The target is DNA recombination-mediator protein A from Burkholderiales, or possibly one domain of it.

Target sequence: MRKIYTGIGSRETPAEVLQLMEKLGVAFAKAGWMLRSGGADGADDAFEQGCLAVDGAMTIFLPWKGFNGRTSPHYGGDDSDAMHLASTVHPAWDTLGQGPKKMHSRNAYQVLGRGLDEPTELVICWTPDGCESRKTRNRGTGGTATAIVIASDRGIPVFNLRNDDSRHRLNAWLHSAGIDYQVPTEFKRPSPVQVGLF

Starting minibinder, 75 residues: MLSRYERFEAAVDRNLEALGGDDWMASFKAAVREVFGVDVTDEDASWYVDNALEVRDLEEPDETFDRLLERIAAR

Co-folded model of the target and the binder:
């Protein structure tokens, strides 16, 4: 088993989930897993910061040189196959300019590696709609959809932290993989007894 | 008559081709300067890319470009 996972998500990822993503980045890196991500703000950065905090291994795929201040060398070259894959996901591909096309094609590498022949073992993400497959993709999923759909079409496990069921599935997966971390599986709800604390 | 967004995209395509296809950021900056006479920072370009992706899934892509120009004008 290659120890490679993909940590990504929407820029709308809430702060409490970003903290969770950072802790996952630490836990995976301590267990010897390589992070794949895209160098964006929000979810990508949270996984990256967790990984960096313990000098973990990572591959950061950029849509172009210097994206978001990153110095990663993983950009450029012939993107035609990755763009083809992205075009099968985006509902209005032909309306996109070259920047957005490069962003979406970059998301294929996060799942499949630079050669598109080295699939990640799992995708951990957050999107506002909880998307985990092509069937559940909608306009609210955002750009993360490209990675989600490419992964799910290939039977790669997708764990969208928006969904309580996915958090339970991720915890079972983490336990089976020997990774010493568990994500919260319930929302804290205020009660009359707790009102004085919030 | 071409919209501001259509003029921008055409200029990006020309500049990207002239630069060998690998430096979208340089192409983007050159296109904005060529068409609108303004300089774009790396931060503004990153903001545009991030928000264009969200807008393209929810709104028309030309709205995010107009917001970029407003952002630059407000500095």
């Amino acid at each position: 088993m290659r120890k490679i996972y993909t940590g990504i998500g929407s820029r709308e990822t809430p702060a409490e989930v970003l903290q969770l993503m950072e802790k996952l980045g630490v836990a995976f890196a301590k267990a010897g897993w390589m992070l794949r991500s895209g160098g964006a703000d929000g979810a990508d950065d949270a996984f990256e910061q967790g990984c960096l905090a313990v000098d973990g291994a990572m591959t950061i795929f950029l849509p172009w040189k210097g994206f978001n201040g990153r110095t990663s060398p993983h950009y450029g070259g012939d993107d035609s196959d990755a763009m083809h894959l992205a075009s099968t996901v985006h509902p209005a591909w032909d309306t996109l300019g070259q920047g957005p096309k490069k962003m979406h094609s970059r998301n294929a590498y996060q799942v499949l590696g630079r050669g598109l022949d080295e699939p990640t073992e799992l995708v951990i993400c957050w999107t506002p709609d909880g998307c985990e497959s092509r069937k559940t993709r909608n306009r609210g999923t955002g750009g993360t959809a490209t990675a989600i759909v490419i992964a799910s079409d290939r039977g790669i496990p997708v764990f969208n932290l928006r969904n309580d069921d996915s958090r339970h599935r991720l915890n079972a997966w983490l336990h089976s993989a020997g990774i010493d971390y568990q994500v919260p599986t319930e929302f804290k709800r205020p009660s009359p007894v707790q009102v004085g604390l919030f | 008559m071409l919209s501001r967004y259509e003029r921008f995209e055409a200029a990006v395509d020309r500049n990207l081709e002239a630069l060998g296809g690998d430096d979208w950021m340089a192409s983007f900056k050159a296109a904005v300067r060529e068409v609108f006479g303004v300089d774009v920072t790396d931060e503004d370009a990153s903001w545009y890319v991030d928000n264009a992706l969200e807008v393209r899934d929810l709104e028309e892509p030309d709205e995010t470009f107009d917001r970029l120009l407003e952002r630059i004008a407000a500095r």

The target's site combines a helical stretch, including Gln98, Gly99 and Lys102, with loops bearing Arg11, Trp64 and Arg137. At the start, binder Trp24 rests against that stretch and target Trp64, while binder Asp50 and Asp57 form salt bridges with the two arginines. All structures and binding outcomes here are computed, not measured.

The first step is Asp50→Tyr/Asp57→Ser, and our calculations indicate that the pair favors complex formation. In helix 3, Asp50 pairs with target Arg11 but also lies near the like-charged target Asp41. Tyr50 keeps contact with the arginine without that charge, plausibly easing repulsion. Loop residue Ser57 gives up the salt bridge to target Arg137 and the contacts with target Arg139. Neither substitution can be credited alone, and both enter the working design.

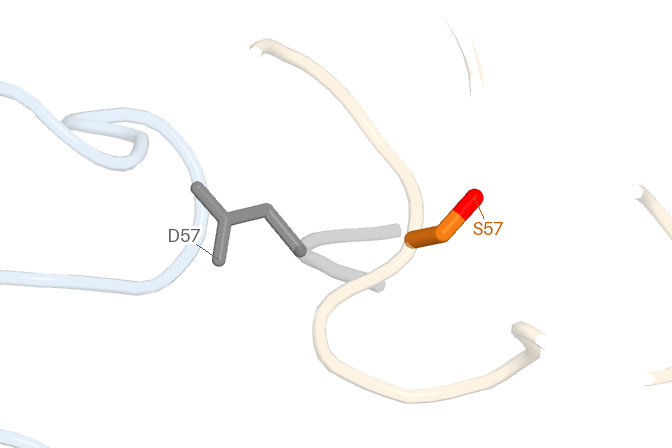
Asp57→Ser, with the old binder laid onto the new pose, the old side chain gray and the new orange; target residues, blue in close-ups, are too distant to draw here. Throughout, dashed lines are the polar contacts of just the one model drawn; the text goes by what most predictions agree on, which may be fewer bonds.

With Glu59→Gly in place, the binder is predicted to outperform the working design. Glu59, in helix 4, forms a salt bridge with target Arg139, whereas glycine has no lasting partner. Binder Val49 gains contact with target Pro100, but the local contacts do not explain the improvement. Gly59 is kept.

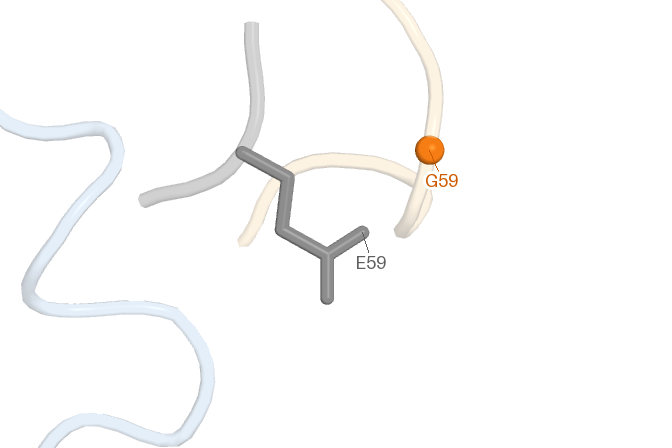
Glu59→Gly, with the old binder laid onto the new pose and no target residue near enough to draw.

For the Trp24→Ser/Arg56→Val variant, the prediction is far worse binding. Trp24 in helix 2 lies against target Trp64, Gln98 and Gly99, while loop residue Arg56 has no consistent contact. The variant cannot be placed reliably on the target. Losing the broad indole ring is the likelier cause, though the pair does not isolate it. Both are dropped.

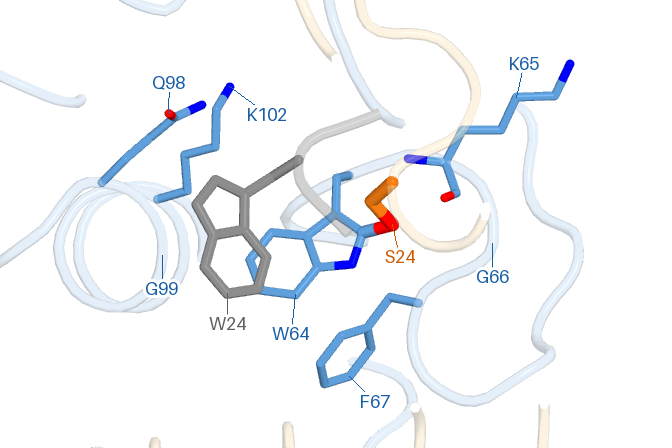
Trp24→Ser, with target residues including Trp64, Gln98, Gly99 and Lys102.

Should Ala52→Ser be adopted, the target is expected to be held more tightly. Both side chains sit against target Pro100 from helix 3. Serine adds a hydroxyl with little bulk, but no new hydrogen bond to the target appears, so the reason remains open. Ser52 is carried forward.

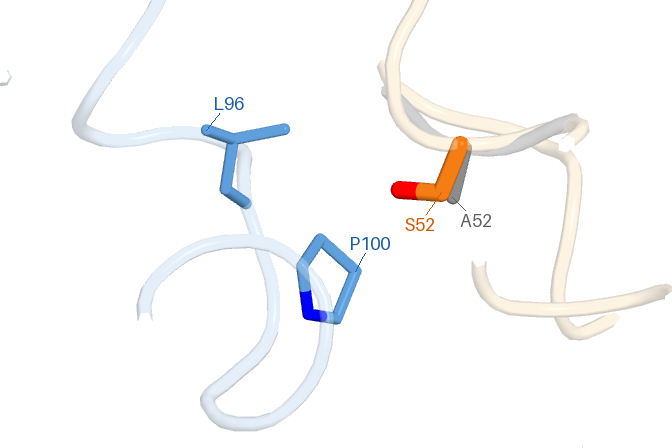
Ala52→Ser beside target Leu96 and Pro100.

Our calculations indicate that Tyr50→Arg/Val55→Leu disfavors complex formation. Tyr50 contacts target Arg11 and Met103; Arg50 loses the methionine and brings a positive charge beside the arginine. In the binder's loop, Leu55 keeps target Pro91 but trades target Arg137 for Ala92. Repulsion is a reasonable suspect, although the leucine may contribute. Neither is retained.

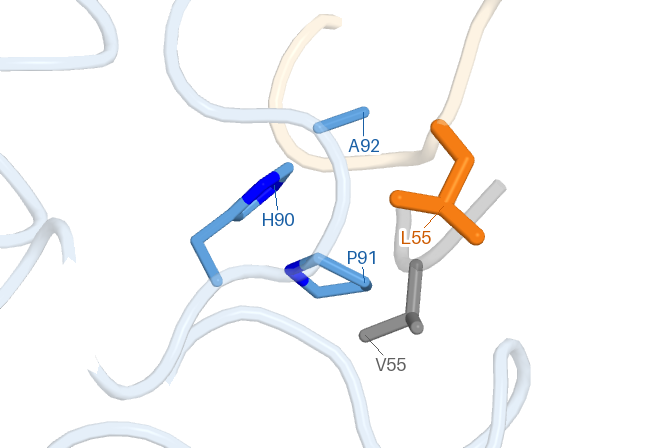
Val55→Leu near target His90, Pro91 and Ala92, with the old binder laid onto the new pose.

With Leu16→Tyr in place, the modelled binder outperforms the working design. Leu16 only grazes target Gln98 and Lys102 from helix 1, while the longer tyrosine settles against both and hydrogen-bonds to the lysine. Binder Tyr5 gains hydrogen bonds to the backbone of target Thr95 and Gly97, and binder Glu9 meets that glycine. Binder Trp24 and Val49 lose target Lys102 and Met103, respectively. The benefit may lie in how helix 1 as a whole is seated. Tyr16 stays.

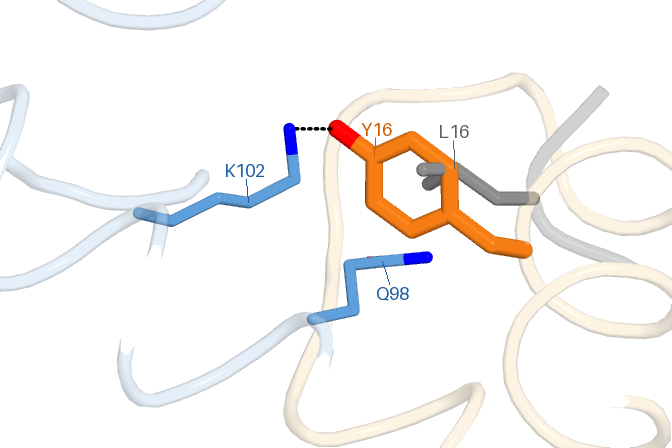
Leu16→Tyr with target Gln98 and Lys102.

The Glu9→Leu variant is predicted to bind worse. Glu9, in helix 1, lies against target Gly97 and hydrogen-bonds to the backbone of target Gln98. Leucine's side chain cannot make that bond and only brushes the glycine, which probably accounts for the decline. Elsewhere, binder Pro61 gains target Thr95 and binder Val55 loses target Pro91. Glu9 remains.

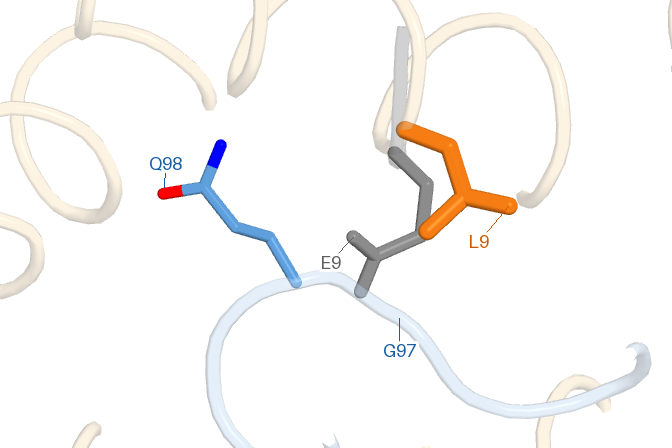
Glu9→Leu with target Gly97 and Gln98.

Should Tyr5→Phe be adopted, the predicted hold on the target is about as tight. Removing the hydroxyl costs this helix 1 residue its hydrogen bonds to the backbone of target Thr95 and Gly97, leaving faint contact with those two and Leu96. The bonds may be dispensable, or offset by a new contact between binder Asp23 and target Lys65. The working design keeps Tyr5.

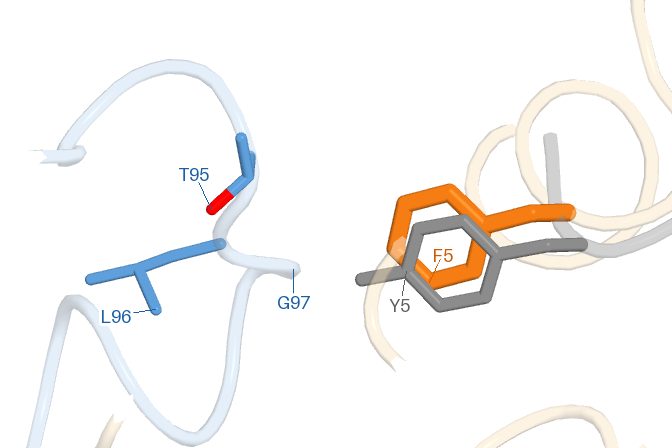
Tyr5→Phe beside target Thr95, Leu96 and Gly97.

Our calculations indicate that Asp22→Glu is roughly neutral toward complex formation. Either loop residue touches target Lys65 and Tyr75 and shares a backbone-to-backbone hydrogen bond with the lysine. The longer glutamate adds a salt bridge to it, perhaps worth little once the cost of shedding water is paid. Asp22 stays.

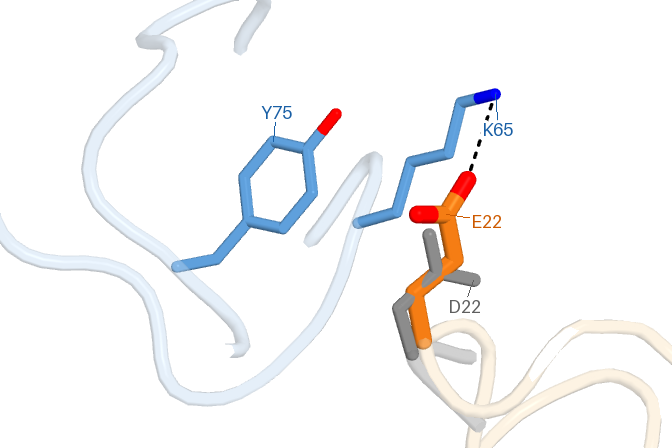
Asp22→Glu with target Lys65 and Tyr75.

With Val12→Ala/Arg56→Ala in place, the binder is predicted to underperform the working design. Trimming Val12 in helix 1 leaves little of its contact with target Gln98, while binder position 56 goes from brushing target Thr95 to brushing Ala92. Binder Tyr5 loses its hydrogen bonds and Glu9 its packing against target Gly97. A loosened helix 1 may outweigh the contacts gained by binder Asp23, Met25 and Val49, but neither substitution is isolated. Both are discarded.

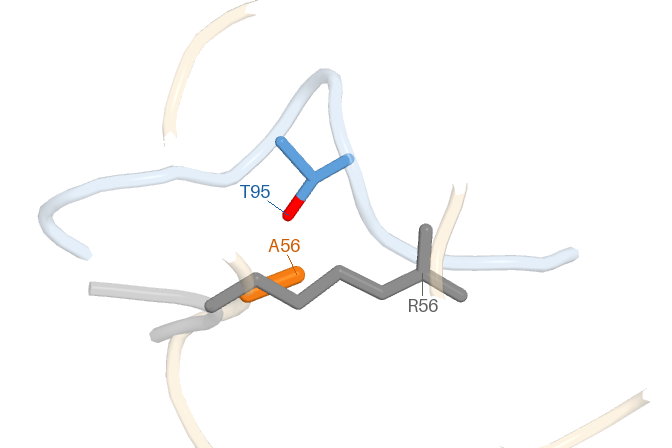
Arg56→Ala near target Thr95.

For the Val49→Tyr variant, computed binding is far worse. This helix 3 position still meets target Trp64, Gly99 and Pro100, but the binder shifts. Its Tyr50 reaches target Phe67 and its Glu54 target Arg11, while its Tyr5 loses the backbone bonds and its Val12 leaves target Gln98. The ring seems too bulky for the original arrangement, and Val49 is retained.

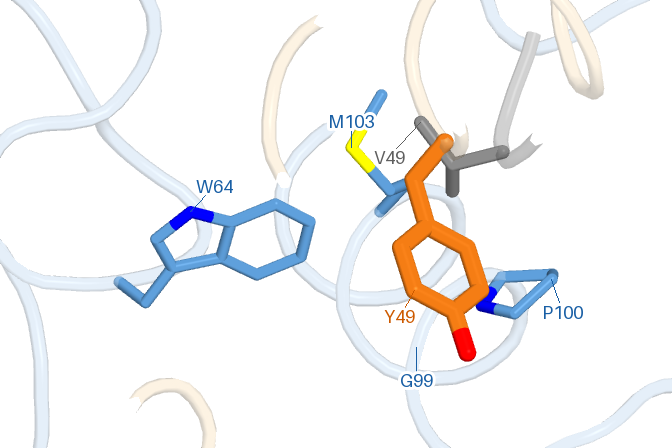
Val49→Tyr among target Trp64, Gly99, Pro100 and Met103.

Should Asp23→Pro be adopted, the target is expected to be held far more weakly. Asp23 only skims target Trp64 and Lys65, and proline makes no stable contact. Its neighbor Asp22, however, loses the backbone bond to target Lys65 and contact with both that lysine and target Tyr75. Proline's constrained backbone probably reshapes the loop, and new contacts from binder Trp24 and Val49 do not compensate. Asp23 stays.

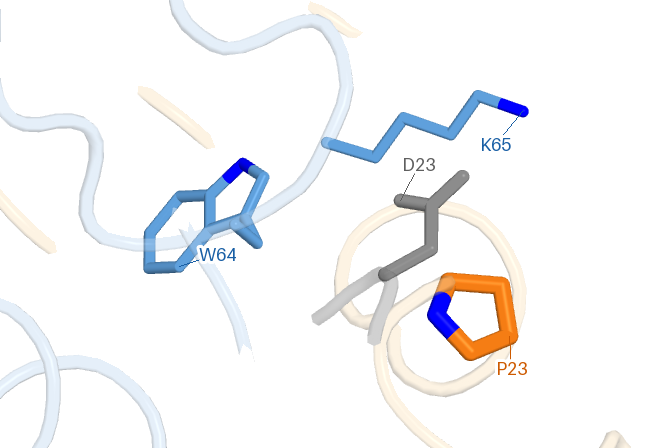
Asp23→Pro with target Trp64 and Lys65.

Our calculations indicate that Leu53→Lys strongly disfavors complex formation. Leu53 in helix 3 nestles against target Pro100, Met103 and His104, its backbone hydrogen-bonded to target His90 and His104. Lysine keeps the packing and reaches target Gly143, but the His104 bond disappears, as do those from binder Tyr5. Burying a charge in this largely nonpolar spot is the likely cost. Leu53 is kept.

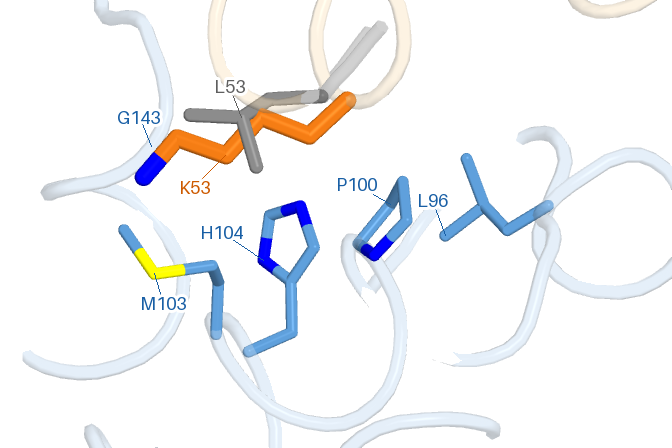
Leu53→Lys among target Leu96, Pro100, Met103, His104 and Gly143.

With Arg56→Lys in place, the binder roughly matches the working design in the prediction. The loop keeps its positive charge and exchanges a glancing contact with target Thr95 for one with Ala92. Binder Val55 loses target Pro91 at no evident cost. The substitution is not taken up.

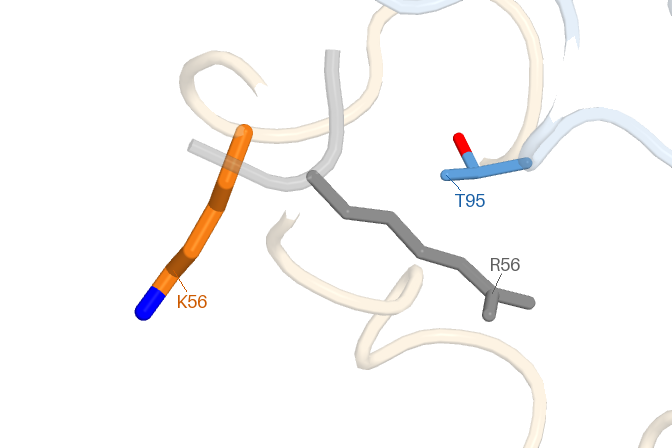
Arg56→Lys near target Thr95.

The Phe8→Ala/Pro61→Ala variant is predicted to bind better. Position 8 in helix 1 has no persistent target contact before or after, and position 61 in helix 4 goes from none to a light touch on target Thr95. Elsewhere, binder Glu54 gains a backbone hydrogen bond to target Arg139, binder Asp23 meets target Lys65, and binder Arg56 replaces Val55 against target Pro91. The effect looks indirect, perhaps a resettling of the binder, and cannot be assigned to either alanine. Both join the working design.

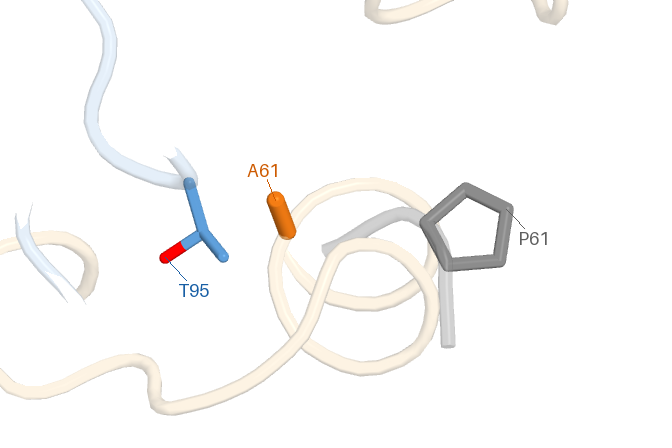
Pro61→Ala near target Thr95, with the old binder laid onto the new pose.

Should Val49→Leu be adopted, the target is expected to be held about equally tightly. Leucine keeps target Trp64, Gly99 and Pro100 and adds Met103, while binder Asp23, Ser52 and Arg56 give up contacts. Modest aliphatic growth appears to fit where tyrosine does not. Val49 remains.

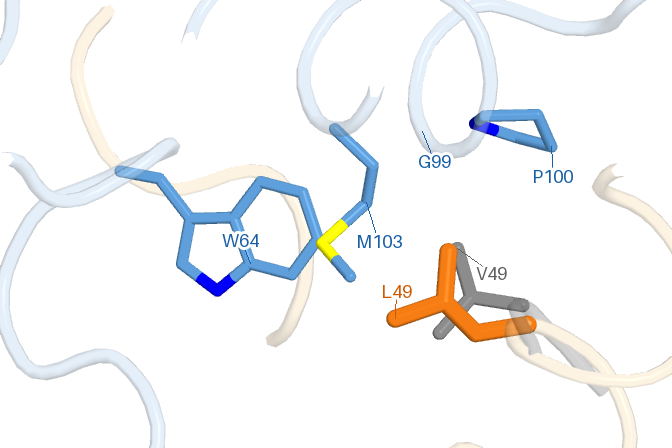
Val49→Leu among target Trp64, Gly99, Pro100 and Met103.

Our calculations indicate that Met25→Lys is about neutral toward complex formation. Methionine in helix 2 scarcely reaches target Trp64, whereas lysine lies against it. Lysine can pair well with an aromatic ring, but the closer contact brings no clear benefit here, and Met25 stays.

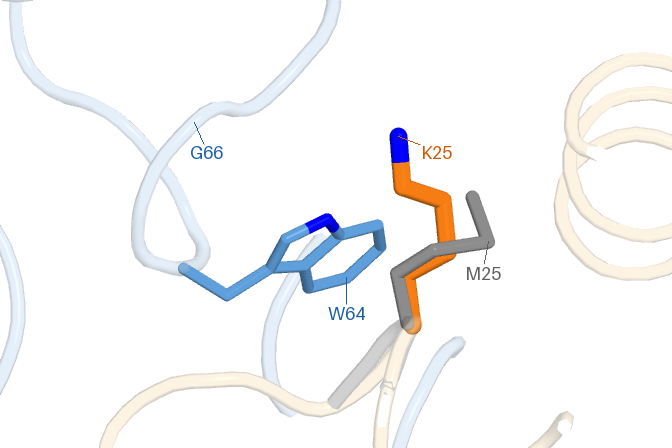
Met25→Lys with target Trp64 and Gly66.

With Tyr16→Leu in place, the modelled binder roughly matches the working design. The hydrogen bond to target Lys102 goes, but leucine now sits against both that lysine and target Gln98, which it earlier only grazed. Binder Trp24 regains target Lys102, and binder Asp22 loses its packing against target Lys65. Tyrosine's earlier advantage thus seems to depend on the surrounding sequence. Tyr16 is retained.

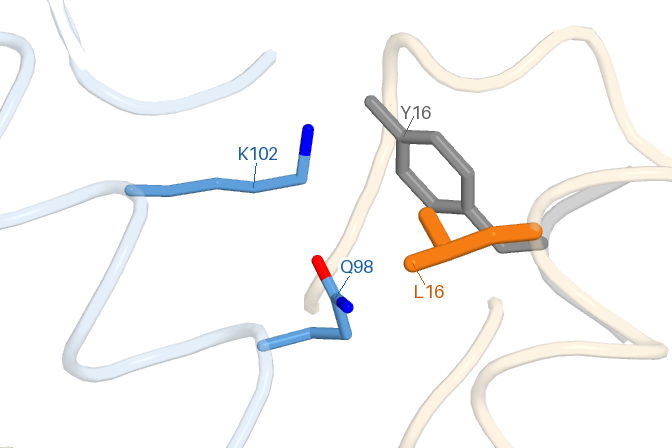
Tyr16→Leu with target Gln98 and Lys102.

The best design overall carries Phe8→Ala/Leu16→Tyr/Asp50→Tyr/Ala52→Ser/Asp57→Ser/Glu59→Gly/Pro61→Ala. Its predicted binding is far better than the start's, and its interface is modelled with confidence.

Final sequence: MLSRYERAEAAVDRNYEALGGDDWMASFKAAVREVFGVDVTDEDASWYVYNSLEVRSLGEADETFDRLLERIAAR

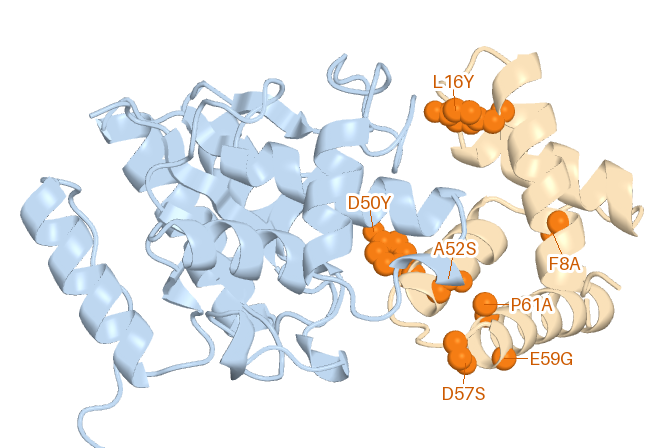
The final complex, with the target pale blue, the binder pale orange and side chains that differ from the start as orange spheres.

Against this target, the predictions favor a nonpolar center: a large aromatic at binder position 24 against target Trp64, Gln98 and Gly99, valine or leucine at 49, and leucine at 53 against target Pro100, Met103 and His104. Nearby they favor serine at binder position 52 and, on evidence from paired substitutions only, uncharged tyrosine at 50 beside target Arg11.

Around that center, the favored binder lays helix 1 along target Gly97, Gln98 and Lys102, with a hydrogen-bonding glutamate at 9, probably valine at 12, and tyrosine or, in the final background, leucine at 16. Its loop meets the backbone of target Lys65 through position 22, where either acidic residue serves. The predictions argue against proline at 23, tyrosine at 49, lysine at 53 and, less certainly, a small residue at 24 or arginine at 50. Although the site is rich in positive charge, they do not reliably reward salt bridges to it.